Mutating a minibinder against an ImmA/IrrE family metallo-endopeptidase

The surface covered by this binder was a patchwork of helices, loops and a short strand, with aromatic and aliphatic side chains lying among charged ones. It belonged to an ImmA/IrrE family metallo-endopeptidase from Enterobacterales. Every structure and binding outcome here was computed, not measured.

Target sequence: MDINAVNAVLNSHWDGRLPVRPDVIAHRMGIQVTPLVPDGSNGNQSGYAEIVNGRYVIAYNANDSHSRIRFTLAHELGHHVLGHTQHGKKFREYSNQDLNSGNYFEERDANSFAAELLMPREALSVMINKEKIYSIPALASQFGVSEEAMYWRAKNLGFLNGY

Starting binder, 93 residues: MKKYKVLVYEGAYESMPEELAKGIKSKLILDYEGGIYNQLELTKEQMEAFLEYFKGEAERLSKIPQDTLEEEARLFEAKNFVENLEKKLAEAQ

Co-folded model of the target and the binder:
């Protein structure tokens, strides 16, 4: 995943305050944010990203928790920013995926984009190293993400490298 | 025997006692929020054994000063596996 793409979005559209608000960032980028239509055969979707008549759209399930909605919007924004939607609609289901699925790399990169956007490395480093916040629940609360998202962020950034 | 799919973080997976881990099938799963889990296939008896062991680990770890994020992560992993096991055992009743 190209970190310069995330940094460009944050530098241009983030006010520097936590939690990061992906709906506000999307609005500032001219991207339409809409709740999912709850009816029909595609009711298994947690969100989607699509270009409709030149208009960029991201969608979320309004019944999800605030932290899950935040992650979904950041993820779908990532699909647009990384160019995944140039060849068709991207949608996401609630089920987990095997690492060998055909969509794995785009979904991995969109998740990485969302993690970088919502949990900026510098802000997290300050909280752990300077503020000495060692509680995964407390860090998750500060960034407005699930404890699972924060655990994986800390692990992937190398904050869990000791034995 | 009926088997249940239970998720476990890497650190707890790597710390499982060999006697309890013997013969357990696992695979890697990408979760919704970008994590990689080990998914275990466990019998009810295996879930009960792991629950007893990791409850003890969570209790032991909770009494040690948490001076680093790594130490907190070990406690978090143990508690998470306990919660996942308890949920599946409740569903099995």
């Amino acid at each position: 995943m190209d970190i310069n793409a995330v940094n460009a979005v944050l530098n241009s559209h983030w006010d520097g305050r936590l939690p990061v608000r992906p709906d506000v960032i999307a609005h500032r980028m001219g991207i339409q944010v809409t709740p999912l239509v709850p009816d029909g055969s595609n009711g298994n979707q947690s969100g989607y990203a699509e270009i409709v008549n030149g208009r960029y759209v991201i969608a979320y399930n309004a019944n999800d928790s605030h932290s899950r909605i935040r992650f979904t919007l950041a993820h779908e924004l990532g699909h647009h920013v990384l160019g995944h939607t140039q060849h068709g609609k991207k949608f996401r289901e609630y089920s987990n995926q095997d690492l060998n699925s055909g969509n794995y790399f785009e979904e991995r990169d969109a998740n990485s984009f969302a993690a970088e956007l919502l949990m900026p490395r510098e802000a997290l480093s300050v909280m752990i190293n300077k503020e000495k916040i060692y509680s995964i629940p407390a860090l998750a609360s500060q960034f407005g993400v699930s404890e699972e998202a924060m655990y994986w962020r800390a692990k992937n950034l190398g904050f869990l490298n000791g034995y | 025997m009926k088997k249940y799919k239970v998720l476990v973080y890497e650190g707890a997976y790597e710390s499982m006692p060999e006697e309890l881990a013997k013969g357990i099938k696992s695979k890697l799963i990408l979760d919704y929020e970008g994590g990689i889990y080990n998914q275990l296939e466990l019998t009810k008896e295996q879930m009960e054994a792991f629950l007893e062991y990791f409850k003890g680990e969570a209790e032991r770890l909770s009494k040690i000063p948490q001076d680093t994020l790594e130490e907190e992560a070990r406690l978090f992993e143990a508690k998470n596996f306990v919660e996942n096991l308890e949920k599946k055992l409740a569903e099995a009743q």

Each trial mutated the best design so far, which we will call the template.

The first trial paired Y32→N with I36→F, and predicted affinity turned out about the same. N32 gave up the tyrosine's packing against target S46, R68 and R92 but hydrogen-bonded to the backbone of target E93, Y94 and S95, while F36 reached target W152. Gains and losses may have cancelled.

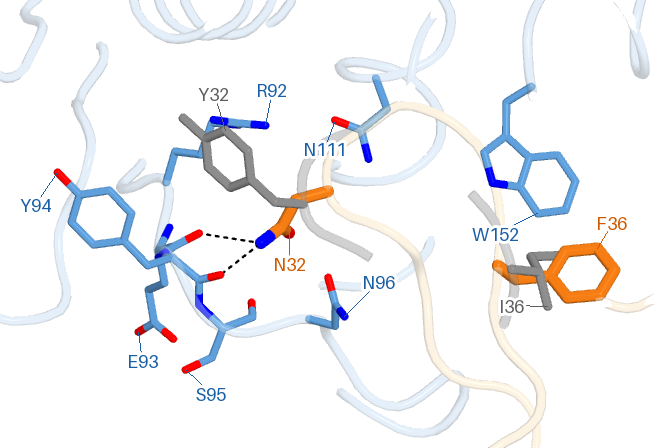
Y32→N and I36→F near target R92, N96 and W152, with old side chains gray, new ones orange and target residues blue. In every panel, a dashed line is a polar contact in that particular model; the text goes by what most predictions agree on, which may be fewer bonds.

With E33→W in place, the binder was expected to bind worse. The glutamate had rested against target F71 and A149 and hydrogen-bonded to S146. The variant could not be placed reliably, so crowding by tryptophan is only a guess.

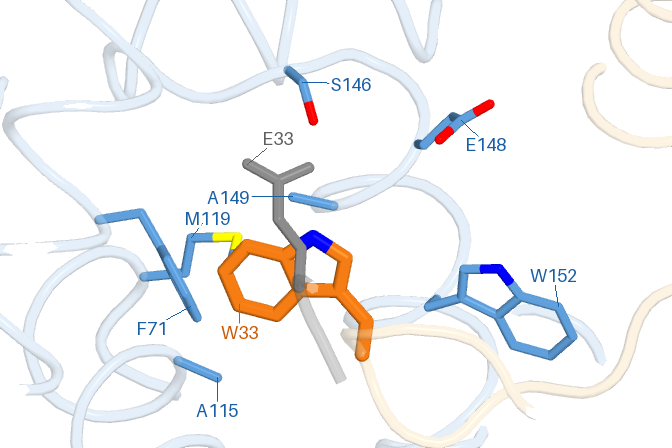
E33→W near target F71, S146 and A149.

Combining D31→S with Y32→L left the modelled complex about as stable. S31 hydrogen-bonded to target N111 and E148. L32 still lay against target R68 and R92 but, having no hydroxyl, lost the bonds to S46 and T72.

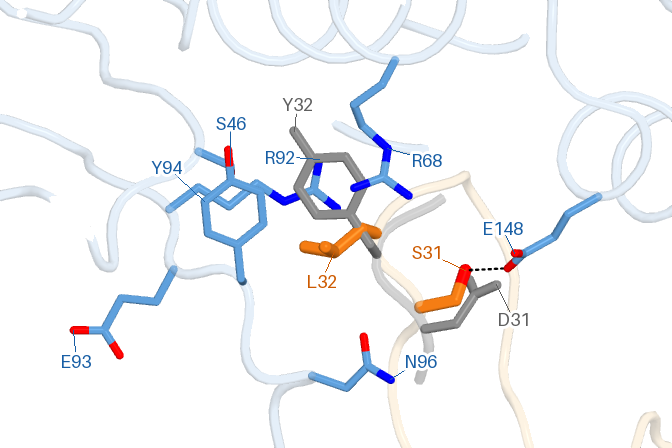
D31→S and Y32→L near target R68, R92 and E148.

When E33→K was made, predicted binding went down, and no dependable pose emerged. Lysine might seem a good partner for nearby target E148, but this result and the tryptophan's suggest that the site preferred glutamate's size or charge.

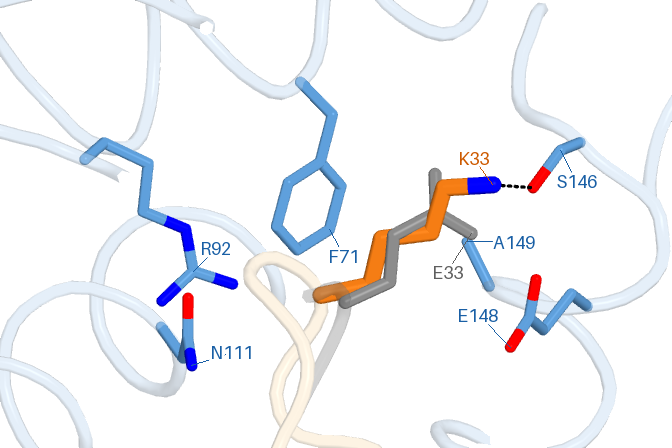
E33→K near target F71, S146 and E148.

The F76→P variant's predicted affinity decreased sharply. In the binder's third helix, F76 had leaned on target I136, E147 and Y151. The new arrangement was uncertain, but proline removes both the aromatic ring and a backbone hydrogen-bond donor, and probably disturbed the helix.

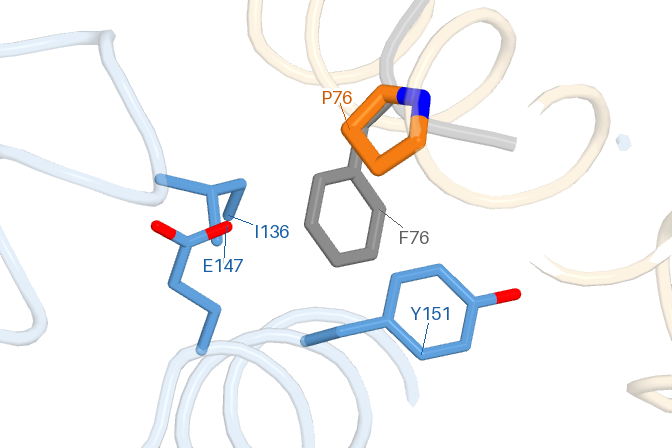
F76→P near target I136, E147 and Y151.

Set against the template, F76→L was judged about equal in predicted binding. Leucine held on to target I136 while letting go of E147 and Y151, so an aromatic ring seemed dispensable here.

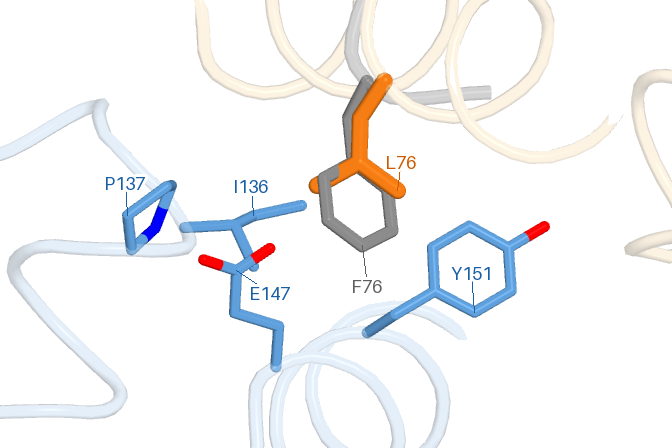
F76→L near target I136, P137 and Y151.

Computed affinity following D67→E turned out essentially unchanged. Either acid in this binder loop only grazed target Y134, and the starting design remained the template.

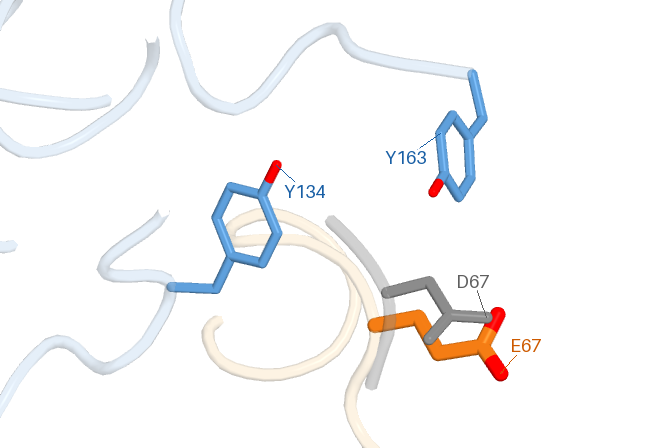
D67→E near target Y134 and Y163.

With E72→S, the binder was predicted to bind far better. In the third helix, glutamate had lain against target Y134 and S135. Serine kept the S135 contact and hydrogen-bonded to the backbone of target I136. A short polar side chain plausibly let the helix settle closer. This variant became the template.

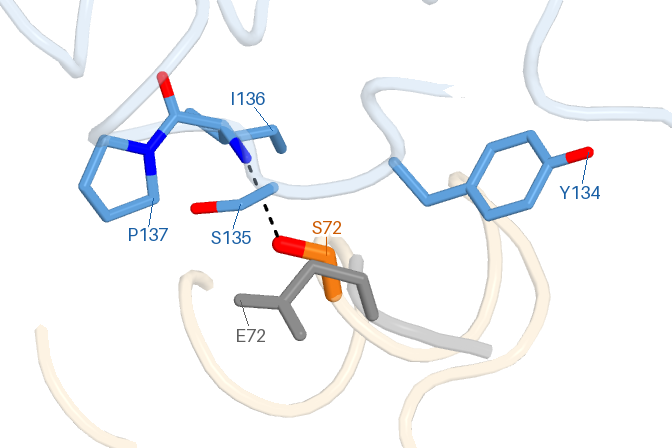
E72→S near target Y134, S135 and I136.

L7→S greatly destabilized the modelled complex. Leucine, in the binder's first strand, had only brushed target N96, and serine made no lasting contact. The interface explains little here; perhaps leucine supported the binder's own fold.

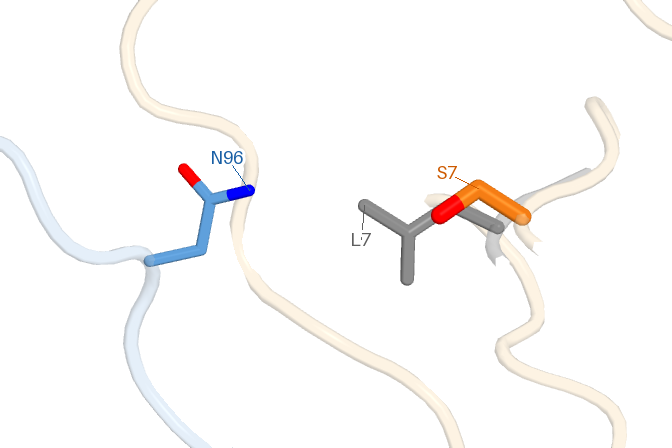
L7→S near target N96.

When E70→T and F76→Y were made together, predicted binding went down steeply. Binder position 70 stayed at the fringe of the interface. Y76 kept the ring's contacts with target E147 and Y151 and hydrogen-bonded to the E148 backbone, while binder Y32 lost its bonds to target S46 and T72. Accommodating the new hydroxyl may have shifted the binder, but neither mutation can be blamed alone.

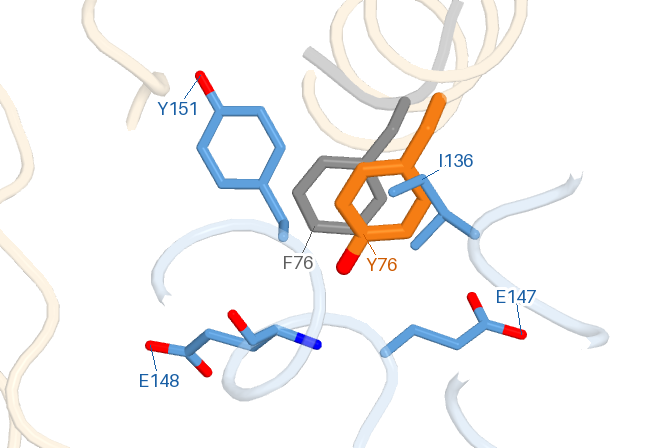
F76→Y near target E147, E148 and Y151.

For the variant with S72→L and A73→I, predicted affinity decreased greatly. L72 touched target Y134 and S135 but could not make serine's bond to the I136 backbone. I73 kept target Y151 and lost L160. Extra bulk on this helix face probably hindered a close fit, though the two effects were not separated.

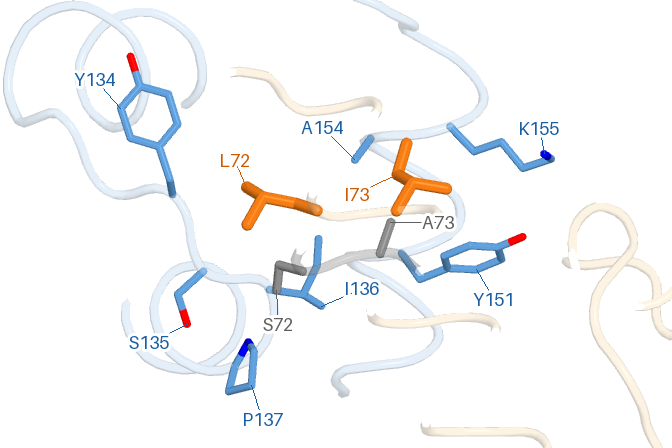
S72→L and A73→I near target S135, I136 and Y151.

Compared with the template, Y9→L with F76→V was judged better in predicted binding. In a binder loop, L9 met target Y151 and W152, where tyrosine had met only Y151. V76 left target E147, E148 and Y151 for I136 and P137, a nonpolar patch suited to a compact aliphatic group. Binder N80 also gained a hydrogen bond to target E148. Either mutation could have been responsible, and both were carried forward.

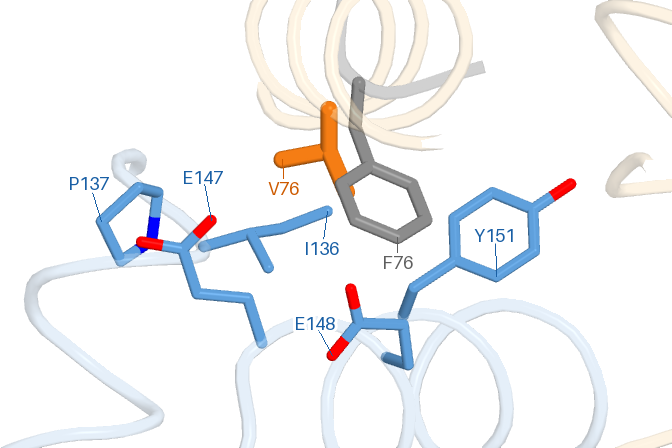
F76→V near target I136, P137 and E148.

Predicted affinity following Y32→L alone turned out much the same. Leucine lost hydrogen bonds to the backbone of target Y94 and S95 but nestled against R68, R92 and Y94. The binder's backbone bond to target R92 survived, as it had with asparagine, which may explain this position's tolerance.

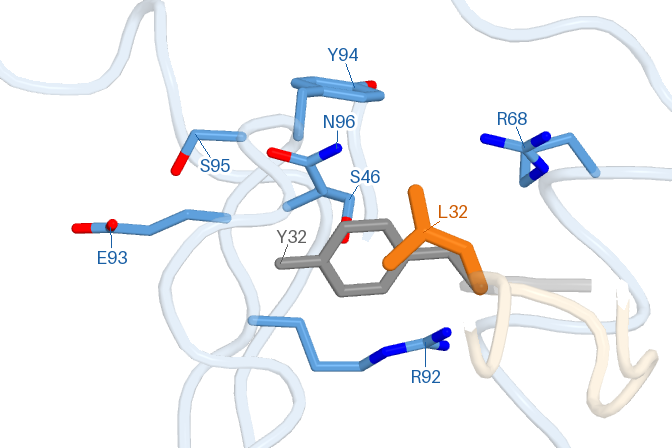
Y32→L near target R68, R92 and Y94.

With D31→S by itself, the binder was expected to bind better, and this became the template. Aspartate, in the second strand, had scarcely reached the target. Serine touched target W152 and bonded through its backbone to N111, perhaps because a small neutral residue is easier to bury. The same mutation had brought no gain alongside Y32→L on an earlier template, so context apparently mattered.

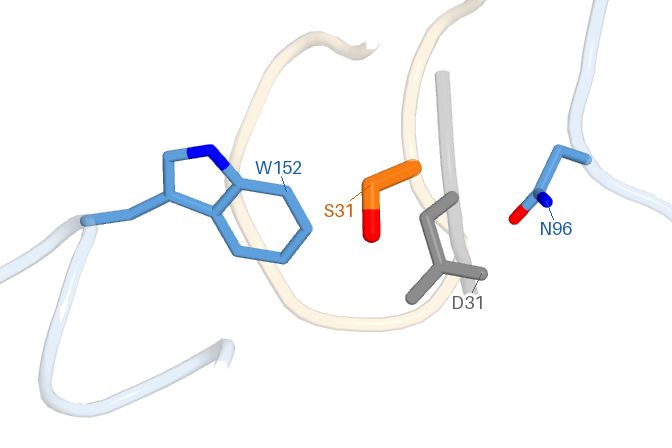
D31→S near target N96 and W152.

N80→G destabilized the predicted complex. Glycine gave up the hydrogen bond to target E148, and the salt bridge between binder E33 and target R68 also disappeared. Glycine's flexibility may have loosened the third helix as well.

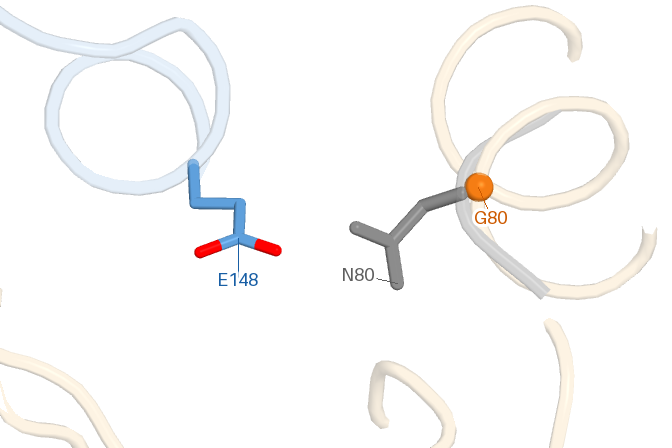
N80→G near target E148.

When L30→F and Y32→L were combined, computed binding stayed roughly level. F30 kept the backbone pairing with target Q97 but moved from Y104, E107 and R108 to D98 and L99. L32 retained its backbone bond to target R92 and lost the one to N96. The new packing may have offset the losses, and the template stood.

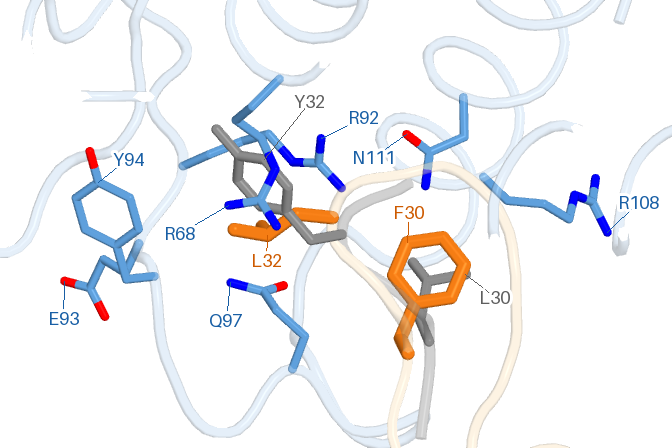
L30→F and Y32→L near target R92, Q97 and R108.

The best design overall carried Y9→L, D31→S, E72→S and F76→V, and was predicted to bind far better than the start.

Its sequence: MKKYKVLVLEGAYESMPEELAKGIKSKLILSYEGGIYNQLELTKEQMEAFLEYFKGEAERLSKIPQDTLEESARLVEAKNFVENLEKKLAEAQ

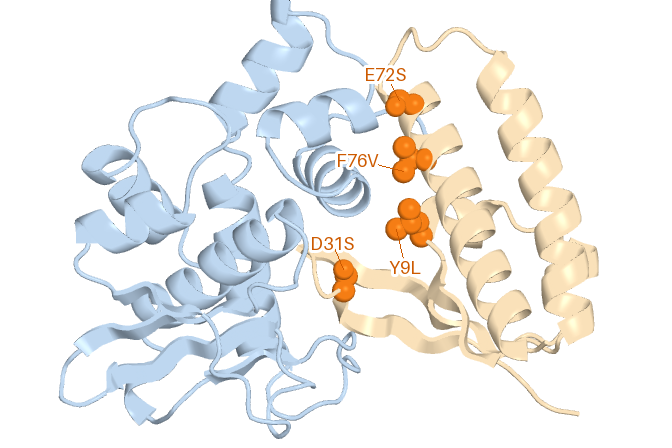
The final complex, with the target pale blue, the binder pale orange and side chains that differ from the start as orange spheres.

So what did this target want? The predictions favored a binder helix with compact side chains facing target S135 to P137. The clearest case was serine at binder position 72, bonding to the target backbone. With it came alanine at 73, asparagine at 80 reaching target E148, and valine at 76, the last favored jointly with leucine at 9 against target Y151 and W152.

Along the binder's second strand and the following loop, they favored a hydrophobic residue at 30, paired by its backbone with target Q97, serine at 31, and glutamate at 33 beside target R68 and S146. Binder position 32 accepted varied side chains while keeping its backbone bond to target R92.

In the binder, the predictions argued against tryptophan or lysine at 33, proline at 76, glycine at 80, threonine at 70 combined with tyrosine at 76, and added bulk at 72 and 73 together. They also disfavored serine in place of L7, even though that leucine hardly met the target.